Researcher: The target is the heme-degrading monooxygenase HmoB from Nitrosocosmicus, possibly just one domain of it, and the binder is an 80-residue minibinder.

Target: MMIIVLGKFPAVYQGKEEEFEKWFNWSNQLLKGTPGLISRRLVKDRTGNYFAIVEFDSFDAFKAMHSSDVHKLIHKKASLLLNGMPKPEIFEVINTIS

Starting binder: GEDEENLFGLTKEQRKALKEALEKLDILKDNAKNGEEIDEEAVDEILELLKKYKFSDIYVKGFKEIIEELRELSKANKAR

In silico complex, binder last:
Amino acid sequence: MMIIVLGKFPAVYQGKEEEFEKWFNWSNQLLKGTPGLISRRLVKDRTGNYFAIVEFDSFDAFKAMHSSDVHKLIHKKASLLLNGMPKPEIFEVINTIS
Amino acid sequence: GEDEENLFGLTKEQRKALKEALEKLDILKDNAKNGEEIDEEAVDEILELLKKYKFSDIYVKGFKEIIEELRELSKANKAR
């Protein structure tokens, strides 16, 4: 069952926005080869709020990535930039076009 | 499944080394939270471990940046 995970980031510490965007890019490089990870995107709305939109081929893939040591490293660096962690909202993909 | 030998583009040996490096980093973080100076020999051990197992520059840079922030945290907590 394919899922999408939406994570709204807390406010990035003032003046750290460029560093945060570089962090996300760095984290994507580390997550290459993650089983079941289909895509991982950083997006920003008109008011400057950041969201992650992440697609997995299963909920098990989501759990495995989030329990990995690579993910642990990513989050250690993220804590330098954010006051807290995003709460994921998880969606089942009902239909799609390719 | 069956292709778990190279998860995340890392060999099994690299994944073990990453776990060890993170454990050492956690010790440095605890010391920094208590306002203790960062043990630079322990930093060298982490970086030598990453070099020994041939981690790419993106891993090394990530650890170095975290370590620098821990030095700043240590300074902030030392000045009570």

What is the site like?

Modeller: It is mostly helical. Target Trp26, Leu30, Val70, Leu73 and Leu80 offer hydrophobic surface, alongside charged Asp69, Lys72, Lys76 and Lys77. The binder meets it with helices 1 and 3 and an early loop. All structures and outcomes here are computed predictions, with nothing measured experimentally.

Researcher: With the starting binder as the parent sequence, what do Leu22Phe and Asp26Glu do in helix 1?

Modeller: Predicted affinity decreases sharply. In the parent, binder Leu22 lies against target Asp69, Lys72, Leu73 and Lys76, while binder Asp26 forms salt bridges with both lysines. The variant has no reliable predicted placement. A ring may crowd the site, or the longer acid may misalign its charge.

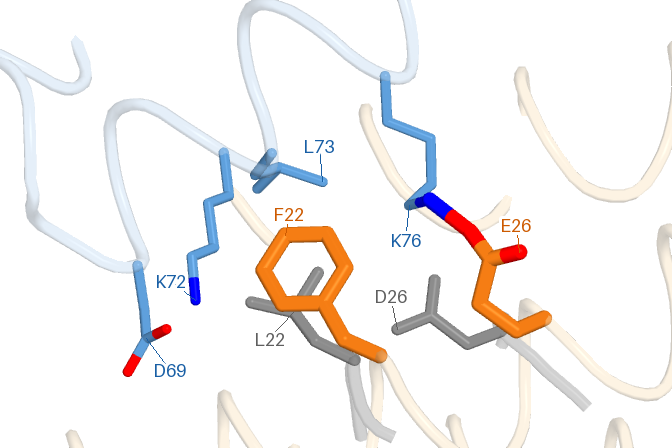
Leu22Phe and Asp26Glu near target Asp69, Lys72, Leu73 and Lys76, with old side chains gray, new ones orange and target residues blue. Each close-up shows one of several predicted models, with close polar atoms joined by dashes; the text counts only contacts that most of the models share.

Researcher: What about Leu22Trp with Phe63Val in helix 3?

Modeller: The calculation strongly disfavors them. Both original residues touch target Leu73, and the variant cannot be positioned with confidence. Enlarging one while shrinking the other plausibly spoils their shared fit around that leucine.

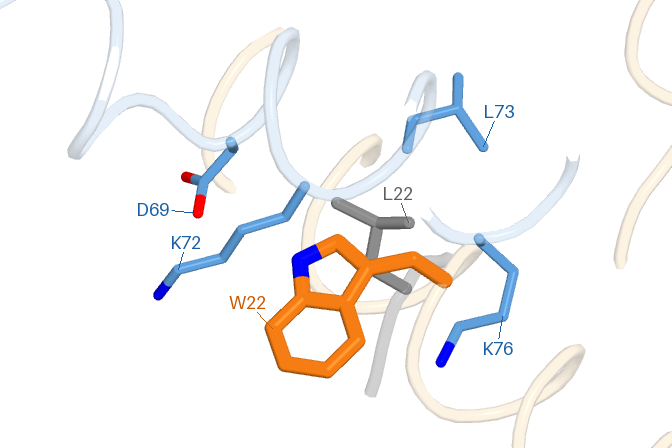
Leu22Trp with target Asp69, Lys72, Leu73 and Lys76.

Researcher: How does Arg15Ala in helix 1 fare?

Modeller: It is expected to reduce affinity. Binder Arg15 only grazes target Asp69, and alanine makes no lasting contact. Losing a positive charge near that acid could matter, though so faint a contact explains little.

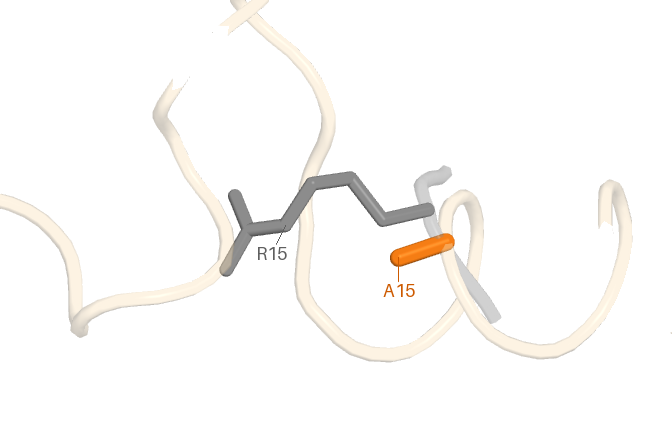
Arg15Ala, with no target residue near enough to draw.

Researcher: And Tyr59Ile with Phe63Ile, both in helix 3?

Modeller: Predicted affinity falls steeply. Binder Tyr59 spans target Leu30 and Leu73, whereas isoleucine reaches only Leu30. Ile63 keeps its contact with target Leu73. Elsewhere, binder Ile66 loses target Lys76, and binder Lys29 gains a hydrogen bond to target Ser79. The two rings probably cover this hydrophobic patch better than shorter, branched chains.

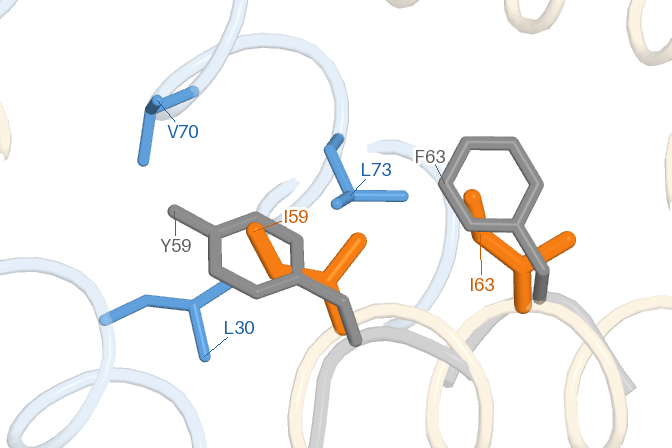
Tyr59Ile and Phe63Ile with target Leu30, Val70 and Leu73.

Researcher: What happens with Leu18Trp and Leu22Trp?

Modeller: This pair is heavily disfavored by the calculation. Binder Leu18 normally rests on target Asp69 and Val70, one helical turn from Leu22. No dependable arrangement emerges with the tryptophans, perhaps because they are too bulky to lie between the helices.

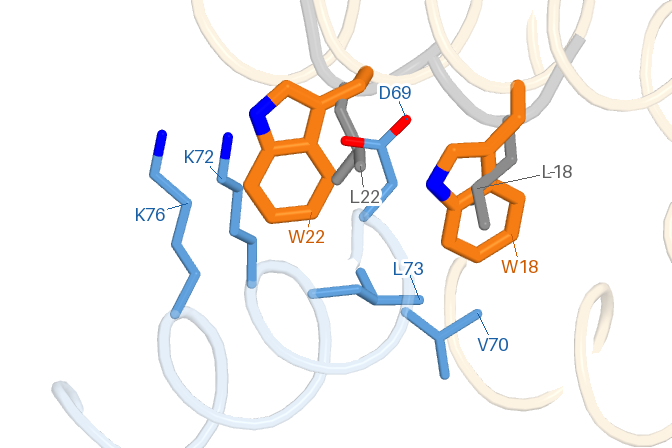
Leu18Trp and Leu22Trp with target Asp69, Val70, Lys72, Leu73 and Lys76.

Researcher: Does Glu72Lys in the binder's helix 3 matter?

Modeller: Predicted affinity is essentially unchanged. Neither side chain holds a contact with the target, which may be why the charge reversal is tolerated. The parent keeps its glutamate.

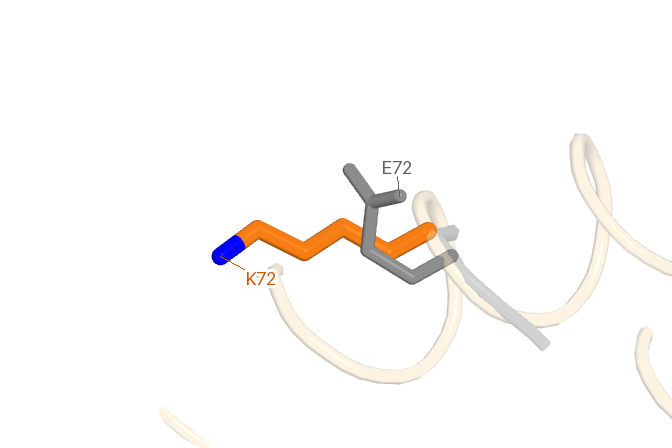
Glu72Lys, with no target residue within drawing range.

Researcher: How about Leu22Glu with Gly62Ser in helix 3?

Modeller: They are expected to reduce affinity greatly. Binder Gly62 just brushes target Trp26 and Lys77, and the variant's placement is too uncertain to read new contacts. Glutamate might suit the nearby target lysines, but it removes hydrophobic cover from Leu73 and brings a like charge toward Asp69. Serine may also need room that glycine leaves free.

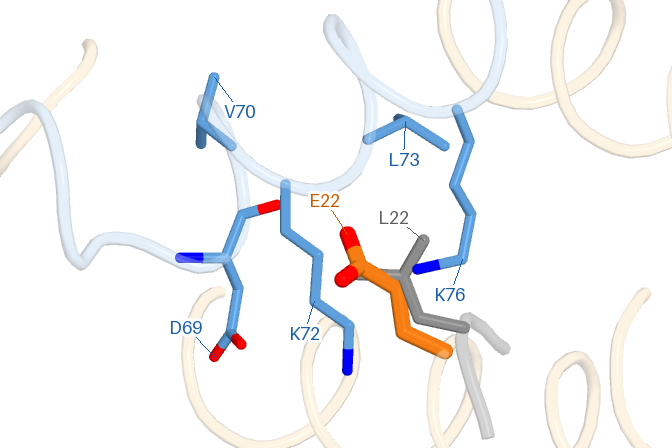
Leu22Glu with target Asp69, Val70, Lys72, Leu73 and Lys76.

Researcher: What of Leu18Phe with Ile58Val in helix 3?

Modeller: There is a large decrease in predicted affinity. Binder Phe18 keeps target Asp69 and Val70 and adds Leu73, while binder Tyr59 loses Leu73. Val58 retains isoleucine's backbone hydrogen bond to target Trp26 and its packing on Gln29 and Leu30. Binder Lys19 even gains a salt bridge with target Asp69. The new ring may displace Tyr59, but the two mutations are not separated.

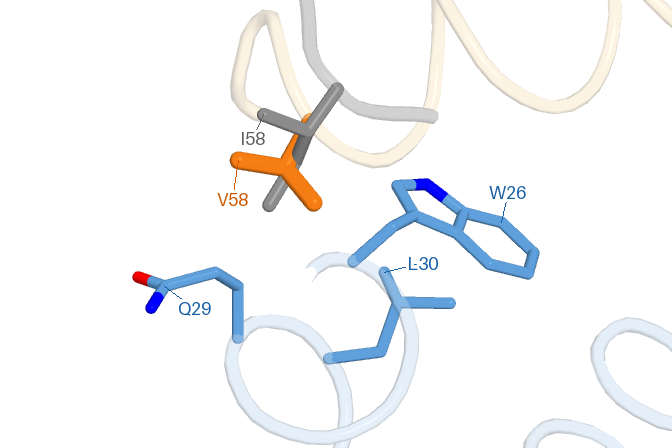
Ile58Val with target Trp26, Gln29 and Leu30.

Researcher: And Lys75Ala in helix 3?

Modeller: The calculation is about neutral on it. Binder position 75 has no persistent target contact with either residue, so trimming it appears to cost little. The parent is still the starting sequence.

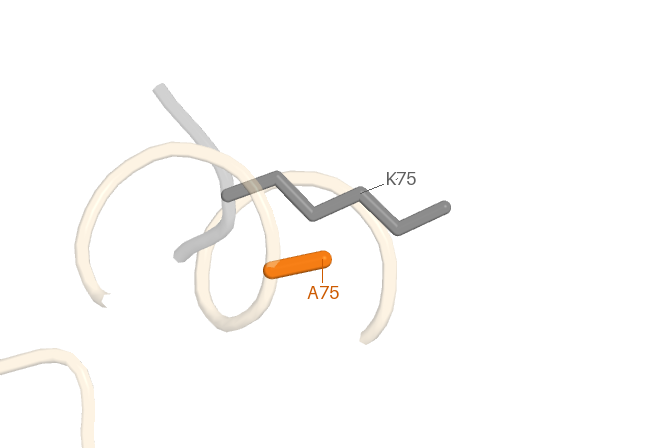
Lys75Ala, with no target residue close enough to show.

Researcher: What does Glu69Met do in helix 3?

Modeller: Predicted affinity increases. Binder Glu69 touches only target Leu80, while methionine lies against Lys77, Leu80 and Leu81. A flexible nonpolar chain likely suits two leucines and a lysine's hydrocarbon stem better than a carboxylate does. Binder Leu70 also gains target Leu80, although binder Asp26 loses its bridge to target Lys72 and binder Ile66 leaves target Lys76. This variant becomes the parent sequence.

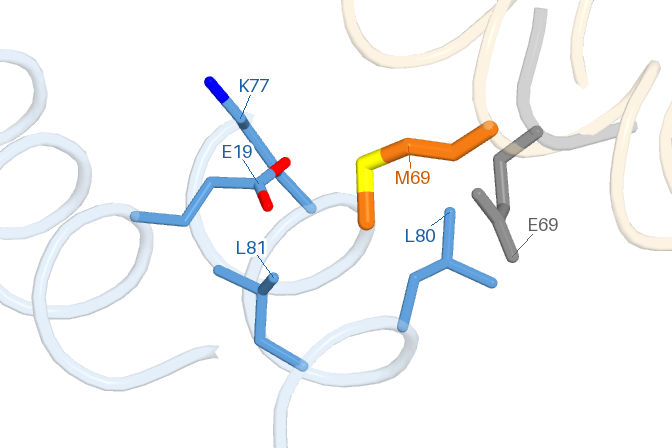
Glu69Met with target Glu19, Lys77, Leu80 and Leu81.

Researcher: On that parent, how does Phe8Tyr in the loop fare?

Modeller: Predicted affinity stays about level. Binder Phe8 sits against target Thr34, Met65, Ser68 and Val70, and tyrosine keeps all but Met65. The ring seems to do much the same job with a hydroxyl added. The parent is retained.

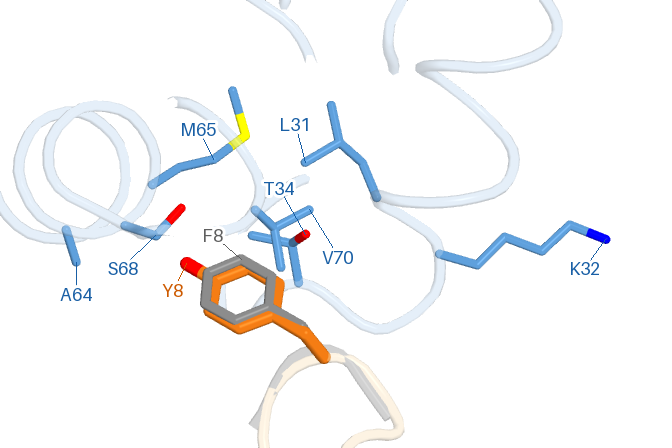
Phe8Tyr with target Leu31, Lys32, Thr34, Ala64, Met65, Ser68 and Val70.

Researcher: And Phe8Tyr together with Lys29Phe in helix 1?

Modeller: The pair is expected to enhance affinity. Binder Lys29 scarcely reaches target Ser79, whereas phenylalanine settles against Lys76 and Leu80, replacing a positive charge near a lysine with nonpolar surface. Here Tyr8 keeps all of Phe8's contacts and hydrogen-bonds to the backbone of target Ala64. Binder Lys19 gains a salt bridge with target Asp69. Since Phe8Tyr alone is neutral, Lys29Phe probably drives the gain, though the two may cooperate. Both enter the parent sequence.

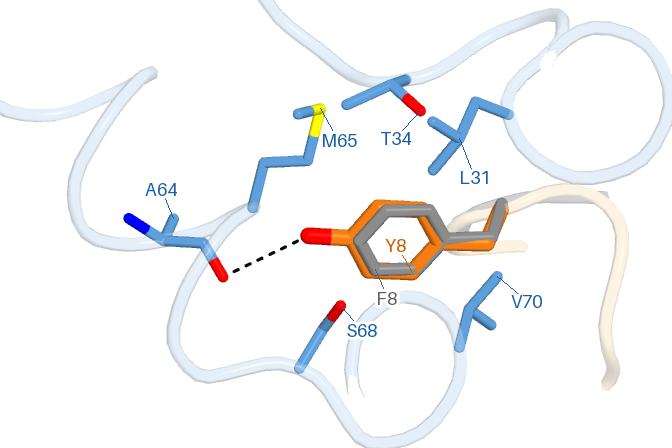
Phe8Tyr with target Leu31, Thr34, Ala64, Met65, Ser68 and Val70.

Researcher: What about Ile66Trp in helix 3?

Modeller: It is strongly disfavored by the calculation. Binder Ile66 touches target Lys77, and tryptophan adds Lys76, but binder Phe29 loses Lys76. The Lys19 salt bridge also goes, while binder Tyr8 gains a hydrogen bond to target Ser68. The large ring seems to compete with Phe29 and shift the interface.

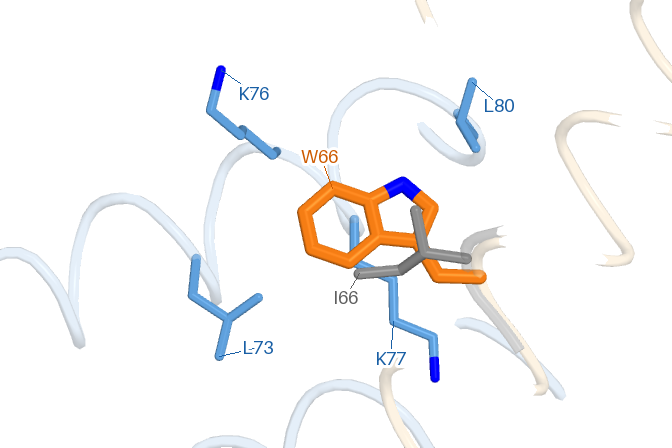
Ile66Trp with target Leu73, Lys76, Lys77 and Leu80.

Researcher: How does Ile58Thr compare?

Modeller: Little change in affinity is expected. Threonine gives up target Gln29 but keeps Leu30 and the hydrogen bond to Trp26. That bond uses the binder's backbone, which may explain why a smaller, polar side chain is tolerated. Ile58 stays in the parent.

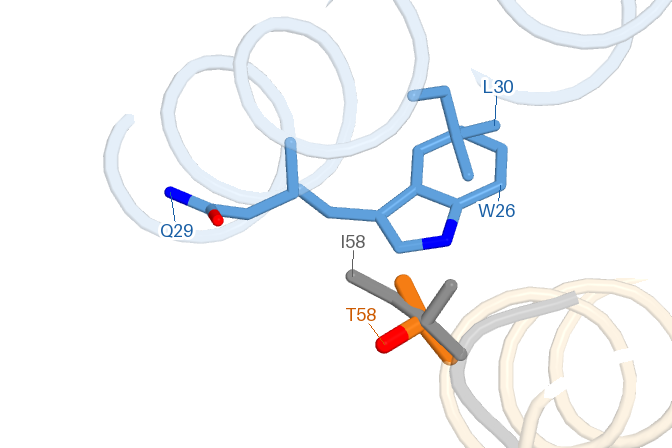
Ile58Thr with target Trp26, Gln29 and Leu30.

Researcher: What follows from Leu22Tyr with Leu73Ile in the binder's helix 3?

Modeller: Predicted affinity decreases. In this parent, Leu22 touches target Asp69, Lys72 and Leu73. Tyrosine trades Asp69 for Lys76, and binder Lys19 loses its bridge to Asp69. Binder position 73 only skims target Leu80 either way. That points tentatively to a poorer fit at position 22.

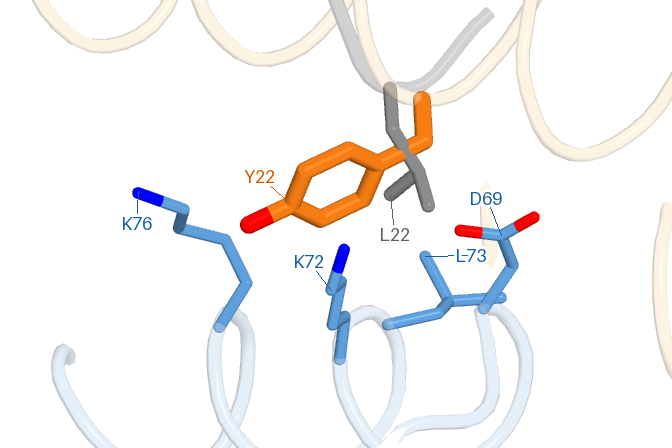
Leu22Tyr with target Asp69, Lys72, Leu73 and Lys76.

Researcher: And Leu22Met with Gly62Thr?

Modeller: The calculation disfavors them by a wide margin. Methionine also trades target Asp69 for Lys76, and the Lys19 bridge disappears. Binder Thr62 presses on target Leu73, where glycine merely brushes Trp26, and binder Tyr8 gains a hydrogen bond to target Ser68. Threonine may hold the helices apart, although methionine could share the blame.

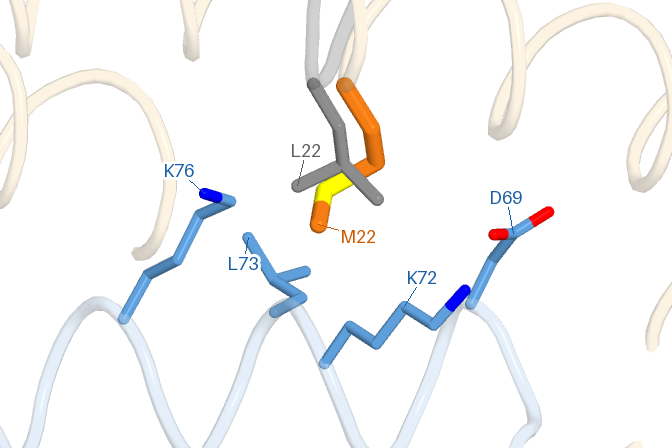
Leu22Met with target Asp69, Lys72, Leu73 and Lys76.

Researcher: What do Leu7Phe in the loop and Tyr59Gln do?

Modeller: They are expected to reduce affinity substantially. Binder Leu7 hardly touches target Pro35, while phenylalanine contacts Thr34, Pro35, Ala64 and Ser68. Gln59 keeps target Leu30 but loses Leu73. Binder Tyr8 switches its hydrogen bond from target Ala64 to Ser68, and binder Lys19 stops packing on target Asp69. Both replacements of Tyr59 lose Leu73, a plausible cause, though the loop change may contribute.

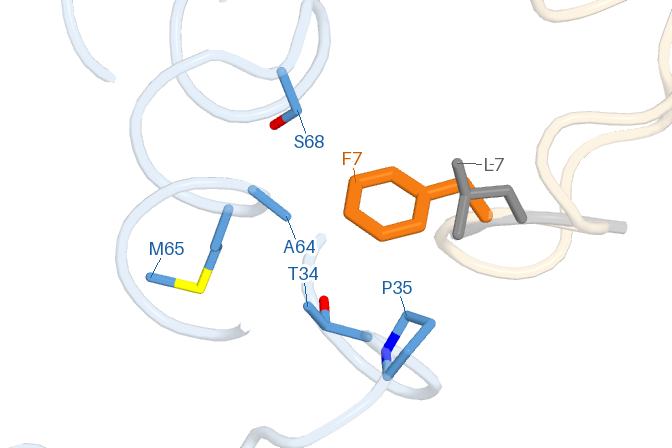
Leu7Phe with target Thr34, Pro35, Ala64, Met65 and Ser68.

Researcher: Which design is best overall?

Modeller: The one carrying Phe8Tyr, Lys29Phe and Glu69Met. The calculation strongly favors it over the start, and its interface is confidently modelled.

Final binder: GEDEENLYGLTKEQRKALKEALEKLDILFDNAKNGEEIDEEAVDEILELLKKYKFSDIYVKGFKEIIEMLRELSKANKAR

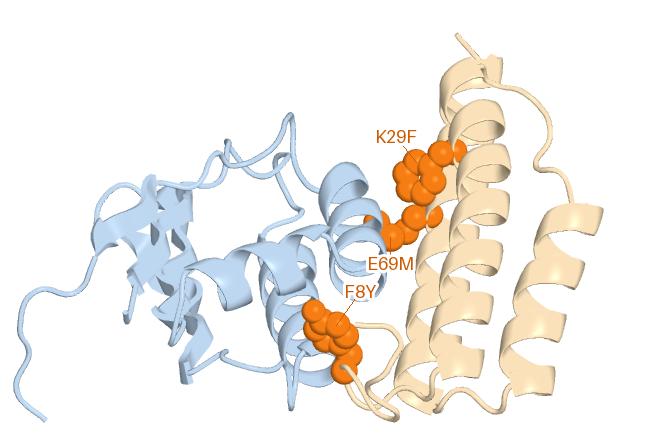
The whole final complex, with the target pale blue, the binder pale orange and side chains that differ from the start as orange spheres.

Researcher: So what does this target want from a binder?

Modeller: The predictions favor nonpolar side chains around target Leu80, supplied by binder Phe29, Met69 and Leu70. They favor keeping leucines at binder positions 18 and 22, aromatics at 59 and 63, and glycine at 62, around target Leu30, Val70 and Leu73. Those five positions are changed only in paired mutations, so their individual roles are inferred.

Binder position 8 accepts phenylalanine or tyrosine, and position 58 accepts isoleucine or threonine with its backbone bond to target Trp26 intact. Binder Lys19, Asp26 and Glu65 pair with target Asp69, Lys76 and Lys77 respectively, and Arg15 is worth keeping.

The predictions argue against tryptophan at binder position 66 and, less directly, against crowding the centre or stripping its rings. Extra contacts at one residue are a poor guide when its neighbours lose theirs.